Scientist: The target is a PH domain-containing protein from Intramacronucleata, and the binder is a nanobody.

Target sequence: MIMKEGWIFKRSRYLQQWKKRYAVLTKDHLLTFREKGTYINPTEAIKMDVCSTVKSSDDEINKEFSFKLDIAGTTFFFYAESYEEKEGWIGALGRSMIKPSIMIDEAFDNEYM

Starting binder: QVQLQESGGGLVQAGGSLRLSCAASGSTFGINSMGWYRQAPGKEREQVAGILDDVIAIYADSVKGRFTISRDNDTVYLQMNSLKPEDTAVYYCAASRGATFSLNMEYDYWGQGTQVTVSS

Modelled complex:
Amino acid sequence: MIMKEGWIFKRSRYLQQWKKRYAVLTKDHLLTFREKGTYINPTEAIKMDVCSTVKSSDDEINKEFSFKLDIAGTTFFFYAESYEEKEGWIGALGRSMIKPSIMIDEAFDNEYM
Amino acid sequence: QVQLQESGGGLVQAGGSLRLSCAASGSTFGINSMGWYRQAPGKEREQVAGILDDVIAIYADSVKGRFTISRDNDTVYLQMNSLKPEDTAVYYCAASRGATFSLNMEYDYWGQGTQVTVSS
């Protein structure tokens, strides 16, 4: 169910200030929280099925270990504590954007379709 | 065009409960979020609860543990328990097509409001 979780920094939309958030990625949503381990009442949620891109933004915003999500004309910026964590987040977010459209295994198709 | 119609408001004694409903009609395809705001006289409008899809709920600190938001298709509900006089306000239903979700975000569509009055 959880694809990746951990502390990241998310840039606020109005003041463009970096806020530390506990992020939880599922296949459907990216959730952010003020506290680790509660999994309730997030500060924000983002639908992953409408995200268009995830990629590095170090040079774009001059912030080390940063990355961005583009969602229906809105861009969200984050940074991680290390290069390894940044790449882990980009990979996990990229995987959550890939939705199965066709089942190739005939056995599964016959059982549920 | 989306129309939102609230119902369920009224007068209740402190400690009591009310359940608000809001039905969306019109071009409702693609509504991702629905929520409830309130505005008391002389105060700014504030969001008390919101729900993304039908599973991710958020609440203002002032109502956590007392209010529960839920959604069934194009209808959103607010169960309000342990009501206090400070909960007295006009409650507004709101809806958004946006893909992101946070407390006090901007909403695209608004209802006309329903009065909730909590007497001491």
């Amino acid at each position: 169910m959880i694809m990746k979780e951990g502390w990241i920094f998310k840039r606020s939309r109005y003041l463009q200030q970096w806020k530390k958030r506990y992020a939880v990625l599922t296949k459907d949503h990216l959730l952010t929280f003020r506290e680790k381990g509660t999994y309730i009442n997030p500060t924000e949620a983002i639908k992953m099925d409408v995200c268009s891109t995830v990629k590095s933004s170090d040079d774009e915003i001059n912030k080390e270990f940063s990355f961005k999500l583009d969602i229906a004309g809105t861009t969200f910026f984050f940074y991680a504590e290390s290069y390894e964590e940044k790449e882990g987040w980009i990979g996990a977010l990229g995987r959550s954007m890939i939705k199965p459209s066709i089942m190739i295994d005939e056995a599964f198709d016959n059982e549920y379709m | 065009q989306v129309q939102l119609q609230e119902s369920g408001g009224g007068l209740v004694q402190a400690g009591g409960s009310l359940r608000l409903s809001c039905a969306a009609s019109g071009s409702t395809f693609g509504i991702n979020s629905m929520g409830w705001y309130r505005q008391a006289p002389g105060k700014e409008r504030e969001q008390v609860a919101g729900i993304l899809d039908d599973v991710i709920a958020i609440y203002a600190d002032s109502v956590k543990g007392r209010f529960t938001i839920s959604r069934d298709n194009d209808t959103v509900y607010l169960q309000m328990n342990s009501l206090k006089p400070e909960d007295t306000a006009v409650y507004y239903c709101a809806a958004s097509r946006g893909a992101t979700f946070s407390l006090n975000m901007e909403y695209d569509y608004w209802g006309q409001g329903t009065q909730v009055t909590v007497s001491s």

Where do they meet?

Colleague: The site centres on the target's strand from Thr43 to Lys47, with its Asn41, Pro42, His29, Leu31, Val50, Ile71 and Phe76 nearby. All structures and outcomes here are computed predictions, not measurements.

Scientist: The first trial makes D53Q and T100M. Binder Asp53 forms a salt bridge with target Lys47 and a hydrogen bond to His29, while Thr100 rests on target Phe76. Is this likely to strengthen binding?

Colleague: No, it probably weakens it greatly. No reliable bound arrangement emerges. Glutamine gives up the charge that pairs with Lys47, a plausible cost, though methionine may share the blame. The starting design remains our template, the best so far.

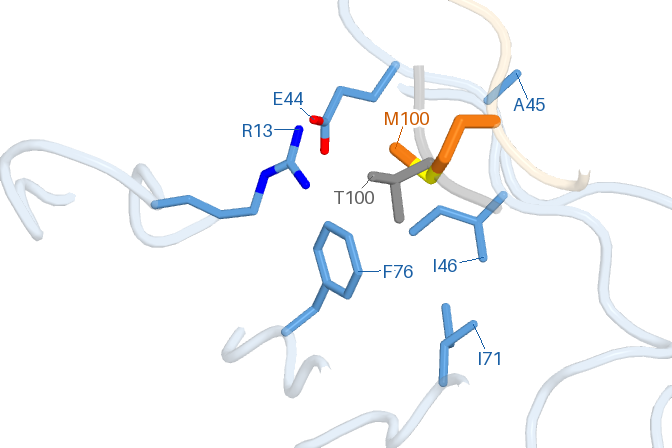
T100M near target Ile46 and Phe76, with the old side chain gray, the new one orange and target residues blue. These views use one predicted model apiece and draw its polar contacts as dashes; the text follows the consensus of the predictions, so the two can differ.

Scientist: Binder Ala99, in CDR3, touches target Val50 and shares a backbone hydrogen bond with Lys47. Binder Glu106 has no steady partner. Do A99W and E106Y make binding less effective?

Colleague: Yes, less effective in the prediction, so the template stays. Tryptophan keeps the backbone bond and spreads over target Val50, Ile71, Ala72, Thr74 and Phe76, while Tyr106 finds no lasting contact. These contacts don't explain the decline, but touching more surface evidently guarantees nothing.

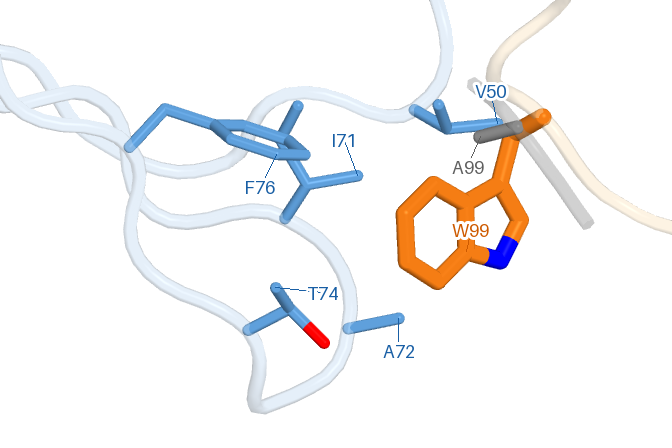
A99W with target Val50, Ile71, Ala72, Thr74 and Phe76.

Scientist: Binder Ile58, in CDR2, lies against target Asn41 and Pro42, and Ala99 against target Val50. After I58N and A99D, how well does it bind?

Colleague: Probably far less well, and both are dropped. The binder's placement becomes uncertain. Both mutations put polar groups by nonpolar surface, where shedding water may cost more than it returns.

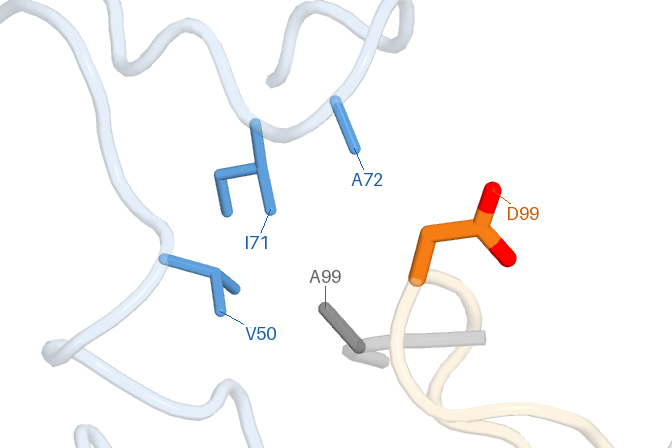
A99D laid onto the template's pose, near target Val50, Ile71 and Ala72.

Scientist: Binder Ile56 nestles against target His29, Leu31 and Pro42, and Tyr59 hydrogen-bonds through its backbone to target Asn41. Imagine a version differing only by I56E and Y59L. How would its affinity compare?

Colleague: Its predicted affinity is much lower than the template's, with no dependable complex. A backbone bond need not depend on the side chain, so I suspect the charge placed beside Leu31 and Pro42, though the pair doesn't isolate it.

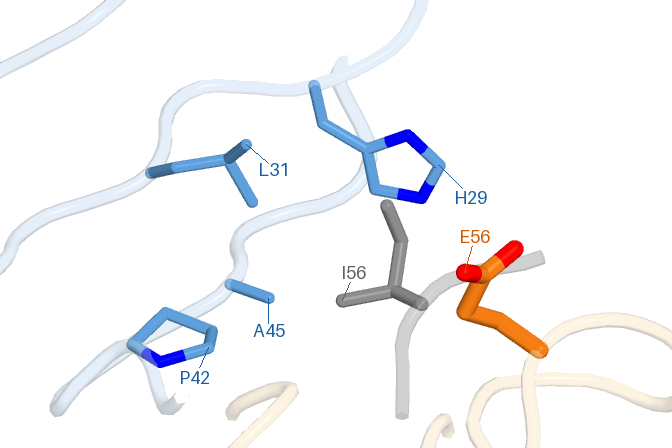
I56E among target His29, Leu31, Pro42 and Ala45.

Scientist: Besides Tyr59's bond to target Asn41, binder Phe101 leans on target Ala45 and pairs with its backbone. If Y59Q and F101L were the only differences, would binding remain the same?

Colleague: No, it is predicted to increase, and this becomes the template. Both backbone bonds survive, while Leu101 loses the packing against Ala45 and binder Lys64 leaves Asn41. Neither aromatic ring seems necessary, but the contacts don't account for the gain.

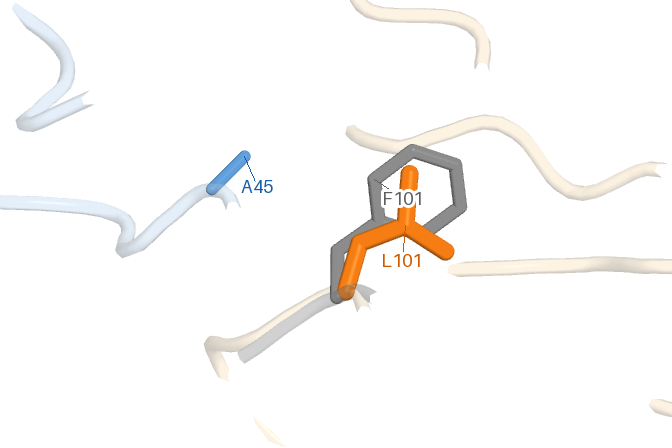
F101L beside target Ala45.

Scientist: Binder Asn32, in CDR1, hydrogen-bonds to target Lys47, and Ile56 now touches target His29, Leu31, Pro42 and Ala45. How should a variant with N32D and I56S rank against the template?

Colleague: Far below it in predicted binding, with no trustworthy placement. Aspartate might seem suited to a lysine, but serine removes most of a hydrophobic side chain, which could outweigh any benefit. Aspartate itself could also hurt.

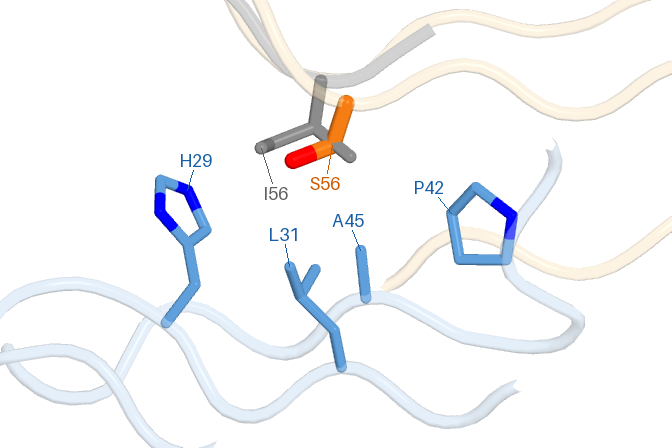
I56S with target His29, Leu31, Pro42 and Ala45.

Scientist: Binder Leu52 fits against target His29, Ala45 and Lys47, and Ile58 against target Pro42. Are L52I and I58F likely to strengthen binding?

Colleague: No, they probably weaken it sharply, and the new contacts can't be assigned. Both positions stay hydrophobic, so shape may matter: isoleucine branches closer to the backbone than leucine, and phenylalanine adds a rigid ring.

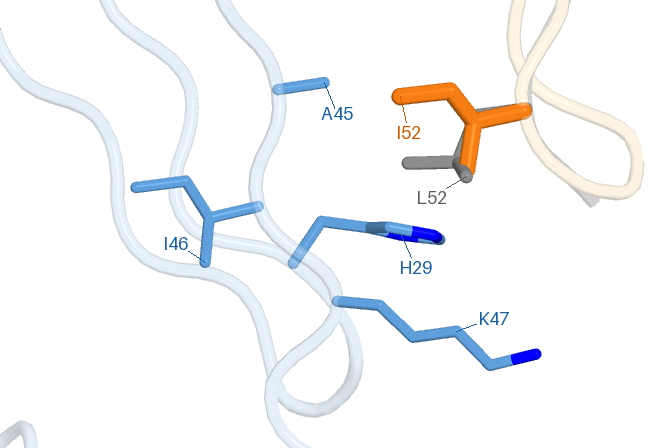
L52I laid onto the template's pose, near target His29, Ala45 and Lys47.

Scientist: Binder Ile58 touches target Pro42, and Thr100 now meets target Ile46 and Phe76. Do I58Q and T100M render the binder less effective?

Colleague: Yes, it is expected to be much less effective. Gln58 hydrogen-bonds to the target backbone at Pro42 and Thr43, while Met100 keeps Phe76 but loses Ile46. The new polar bonds may not repay the lost nonpolar fit.

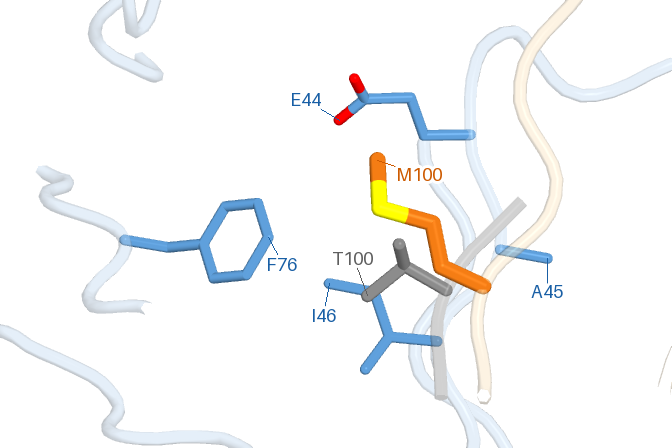
T100M with target Glu44, Ala45, Ile46 and Phe76.

Scientist: The template still has Ile58 on target Pro42 and Ala99 on target Val50. After I58W and A99V, how well does it bind?

Colleague: Probably far less well, with no convincing docked structure. Both side chains grow, so crowding is plausible, and valine's branching might disturb the backbone bond to target Lys47.

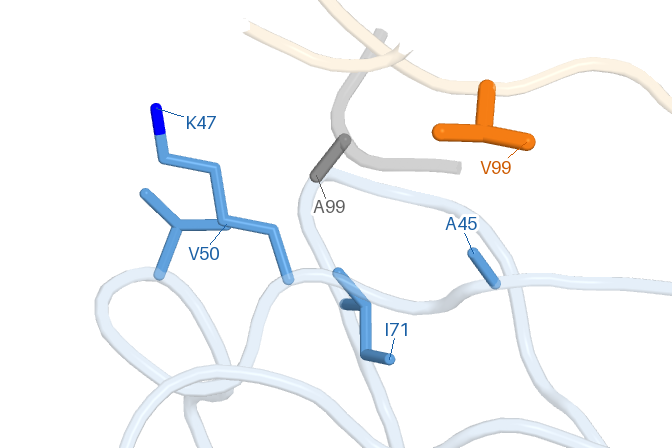
A99V laid onto the template's pose, near target Lys47, Val50 and Ile71.

Scientist: Imagine only A99G and E106P, removing the methyl that touches target Val50 and replacing a glutamate with no stable contact. How would affinity compare?

Colleague: Predicted affinity is higher, and both mutations join the template. Gly99 keeps the backbone bond to target Lys47 but leaves Val50, binder Thr100 loses target Ile46, and Pro106 has no regular partner. Glycine may ease the backbone pairing, or proline may stiffen CDR3, but the contacts alone don't explain it.

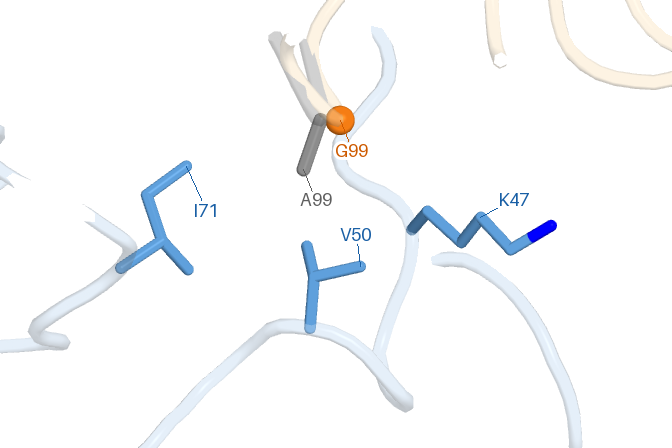
A99G beside target Lys47, Val50 and Ile71.

Scientist: Binder Ser102 lies against target Glu44, and Leu103 only grazes target Thr43. With S102H and L103T as the only differences, would binding remain the same?

Colleague: Yes, about the same in the prediction, so the template stays. His102 keeps Glu44 and adds packing and a hydrogen bond with target Arg13, while Thr103 still just brushes Thr43. The new bond may merely replace one with water.

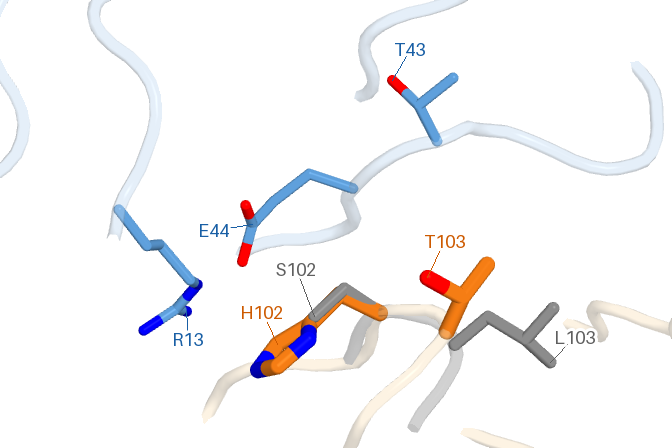
S102H and L103T with target Arg13, Thr43 and Glu44.

Scientist: Binder Leu52 contacts target His29, Ala45 and Lys47, and Leu101 pairs with that alanine's backbone. Where should L52I with L101Y rank?

Colleague: Far below the template in computed binding, without a settled placement. L52I has now appeared in two steep declines, which casts suspicion on it, though it is never tested alone.

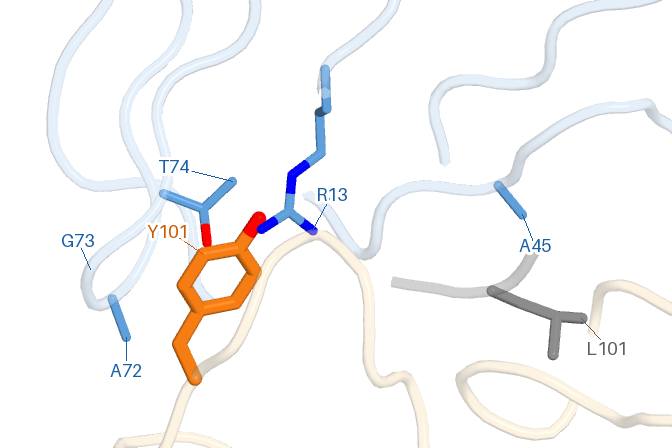
L101Y laid onto the template's pose, near target Arg13, Ala45 and Thr74.

Scientist: Binder Asn32 and Leu52 both press on target Lys47, with the leucine also reaching His29 and Ala45. Are N32Q and L52Q likely to strengthen binding?

Colleague: No, they probably weaken it greatly. Gln32 retains the hydrogen bond to Lys47 but not the packing. Gln52 still touches Lys47, leaves Ala45 and bonds to His29, while binder Asp53 loses its own bond to that histidine. The variant seems to swap hydrogen bonds while sacrificing close packing.

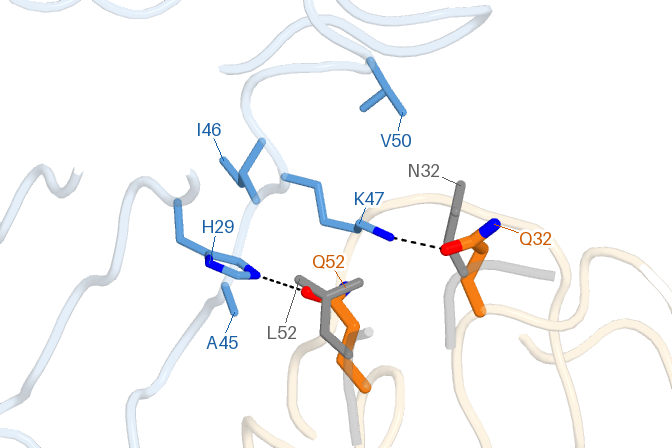
L52Q and N32Q around target His29, Ala45 and Lys47.

Scientist: Take the same Leu52, beside target His29, and Leu101, backbone-bonded to target Ala45. Do L52Y and L101G make binding less effective?

Colleague: Yes, far less effective by prediction, and the complex is too uncertain to read. Tyrosine may not fit the leucine's space, and glycine may loosen the segment that pairs with the target strand.

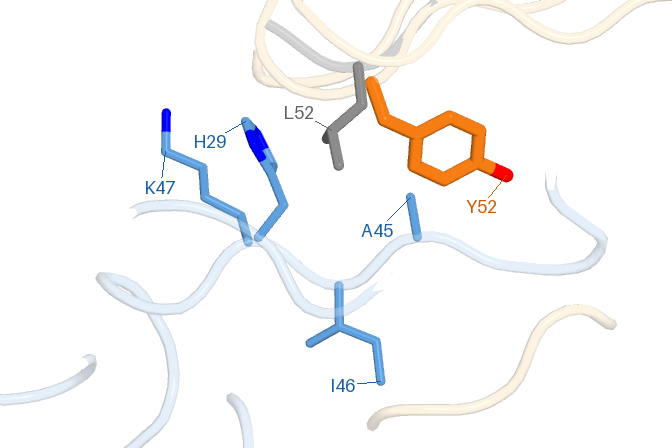
L52Y laid onto the template's pose, near target His29, Ala45 and Lys47.

Scientist: Binder Ala57 scarcely reaches target Asn41 and Pro42, and Ser102 sits on target Glu44. After A57V and S102K, how well does it bind?

Colleague: Probably better than before, and this becomes the template. Val57 remains at the fringe, and Lys102 lies against Glu44. A positive charge near that acid could help, although no salt bridge is modelled and valine may contribute.

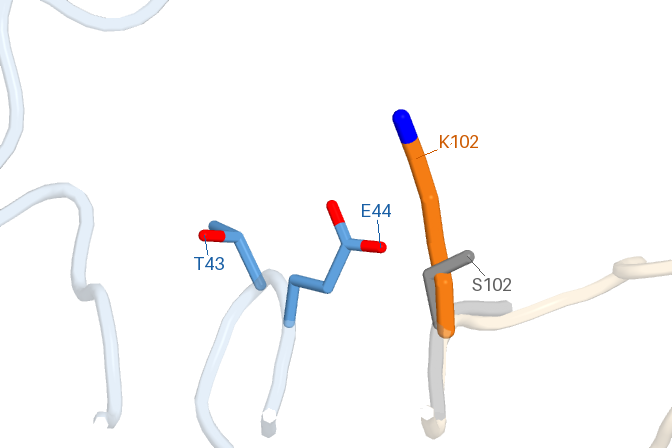
S102K beside target Thr43 and Glu44.

Scientist: Binder Gly99 pairs with the backbone of target Lys47, and Lys102 touches target Glu44. Imagine changing only G99E and K102N. How would affinity compare?

Colleague: It is predicted to be much lower, so neither is kept. Glu99 holds the backbone bond and contacts Lys47 and Val50, and Asn102 hydrogen-bonds to Glu44. Binder Ile56 gains target Ala45 and Thr100 regains target Ile46, but Leu52 loses target His29. Losing glycine's freedom or lysine's charge may outweigh the additions.

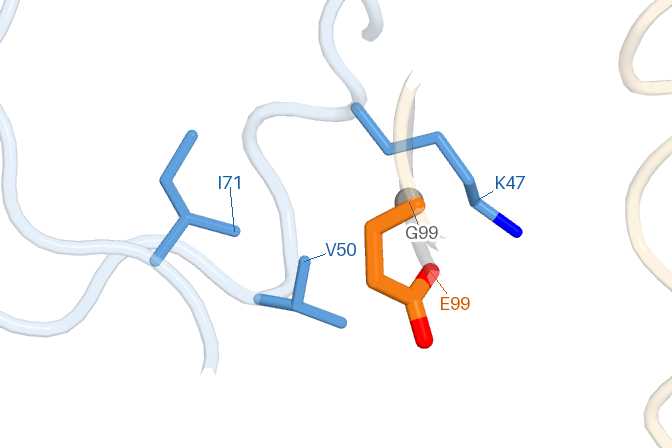
G99E with target Lys47, Val50 and Ile71.

Scientist: Which design is best overall?

Colleague: The one carrying A57V, Y59Q, A99G, F101L, S102K and E106P. It is predicted to bind far better than the start, with a confidently modelled interface.

Final binder: QVQLQESGGGLVQAGGSLRLSCAASGSTFGINSMGWYRQAPGKEREQVAGILDDVIVIQADSVKGRFTISRDNDTVYLQMNSLKPEDTAVYYCAASRGGTLKLNMPYDYWGQGTQVTVSS

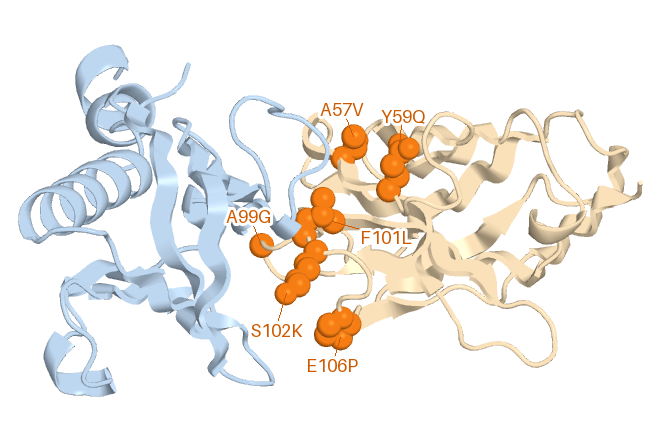
The final complex, with the target pale blue, the binder pale orange and side chains that differ from the start as orange spheres.

Scientist: What does this target want from a binder?

Colleague: The predictions favor backbone pairing from binder positions 99 and 101 to target Lys47 and Ala45, with glycine and leucine there in the best design. They favor keeping binder Asn32 and acidic Asp53 around target Lys47, aliphatic Leu52, Ile56 and Ile58 across target His29, Leu31 and Pro42, and Thr100 on target Phe76. Binder position 59 holds target Asn41 through its backbone, and lysine at 102 appears to suit target Glu44.

They disfavor variants with polar replacements at binder positions 52, 56 or 58, aromatic rings at 52 or 58, isoleucine at 52, methionine at 100, or anything larger than alanine at 99. Since the mutations all come in pairs, these individual preferences are inferences. Overall, the predictions favor preserving the backbone pairing and a close aliphatic fit over simply adding contacts.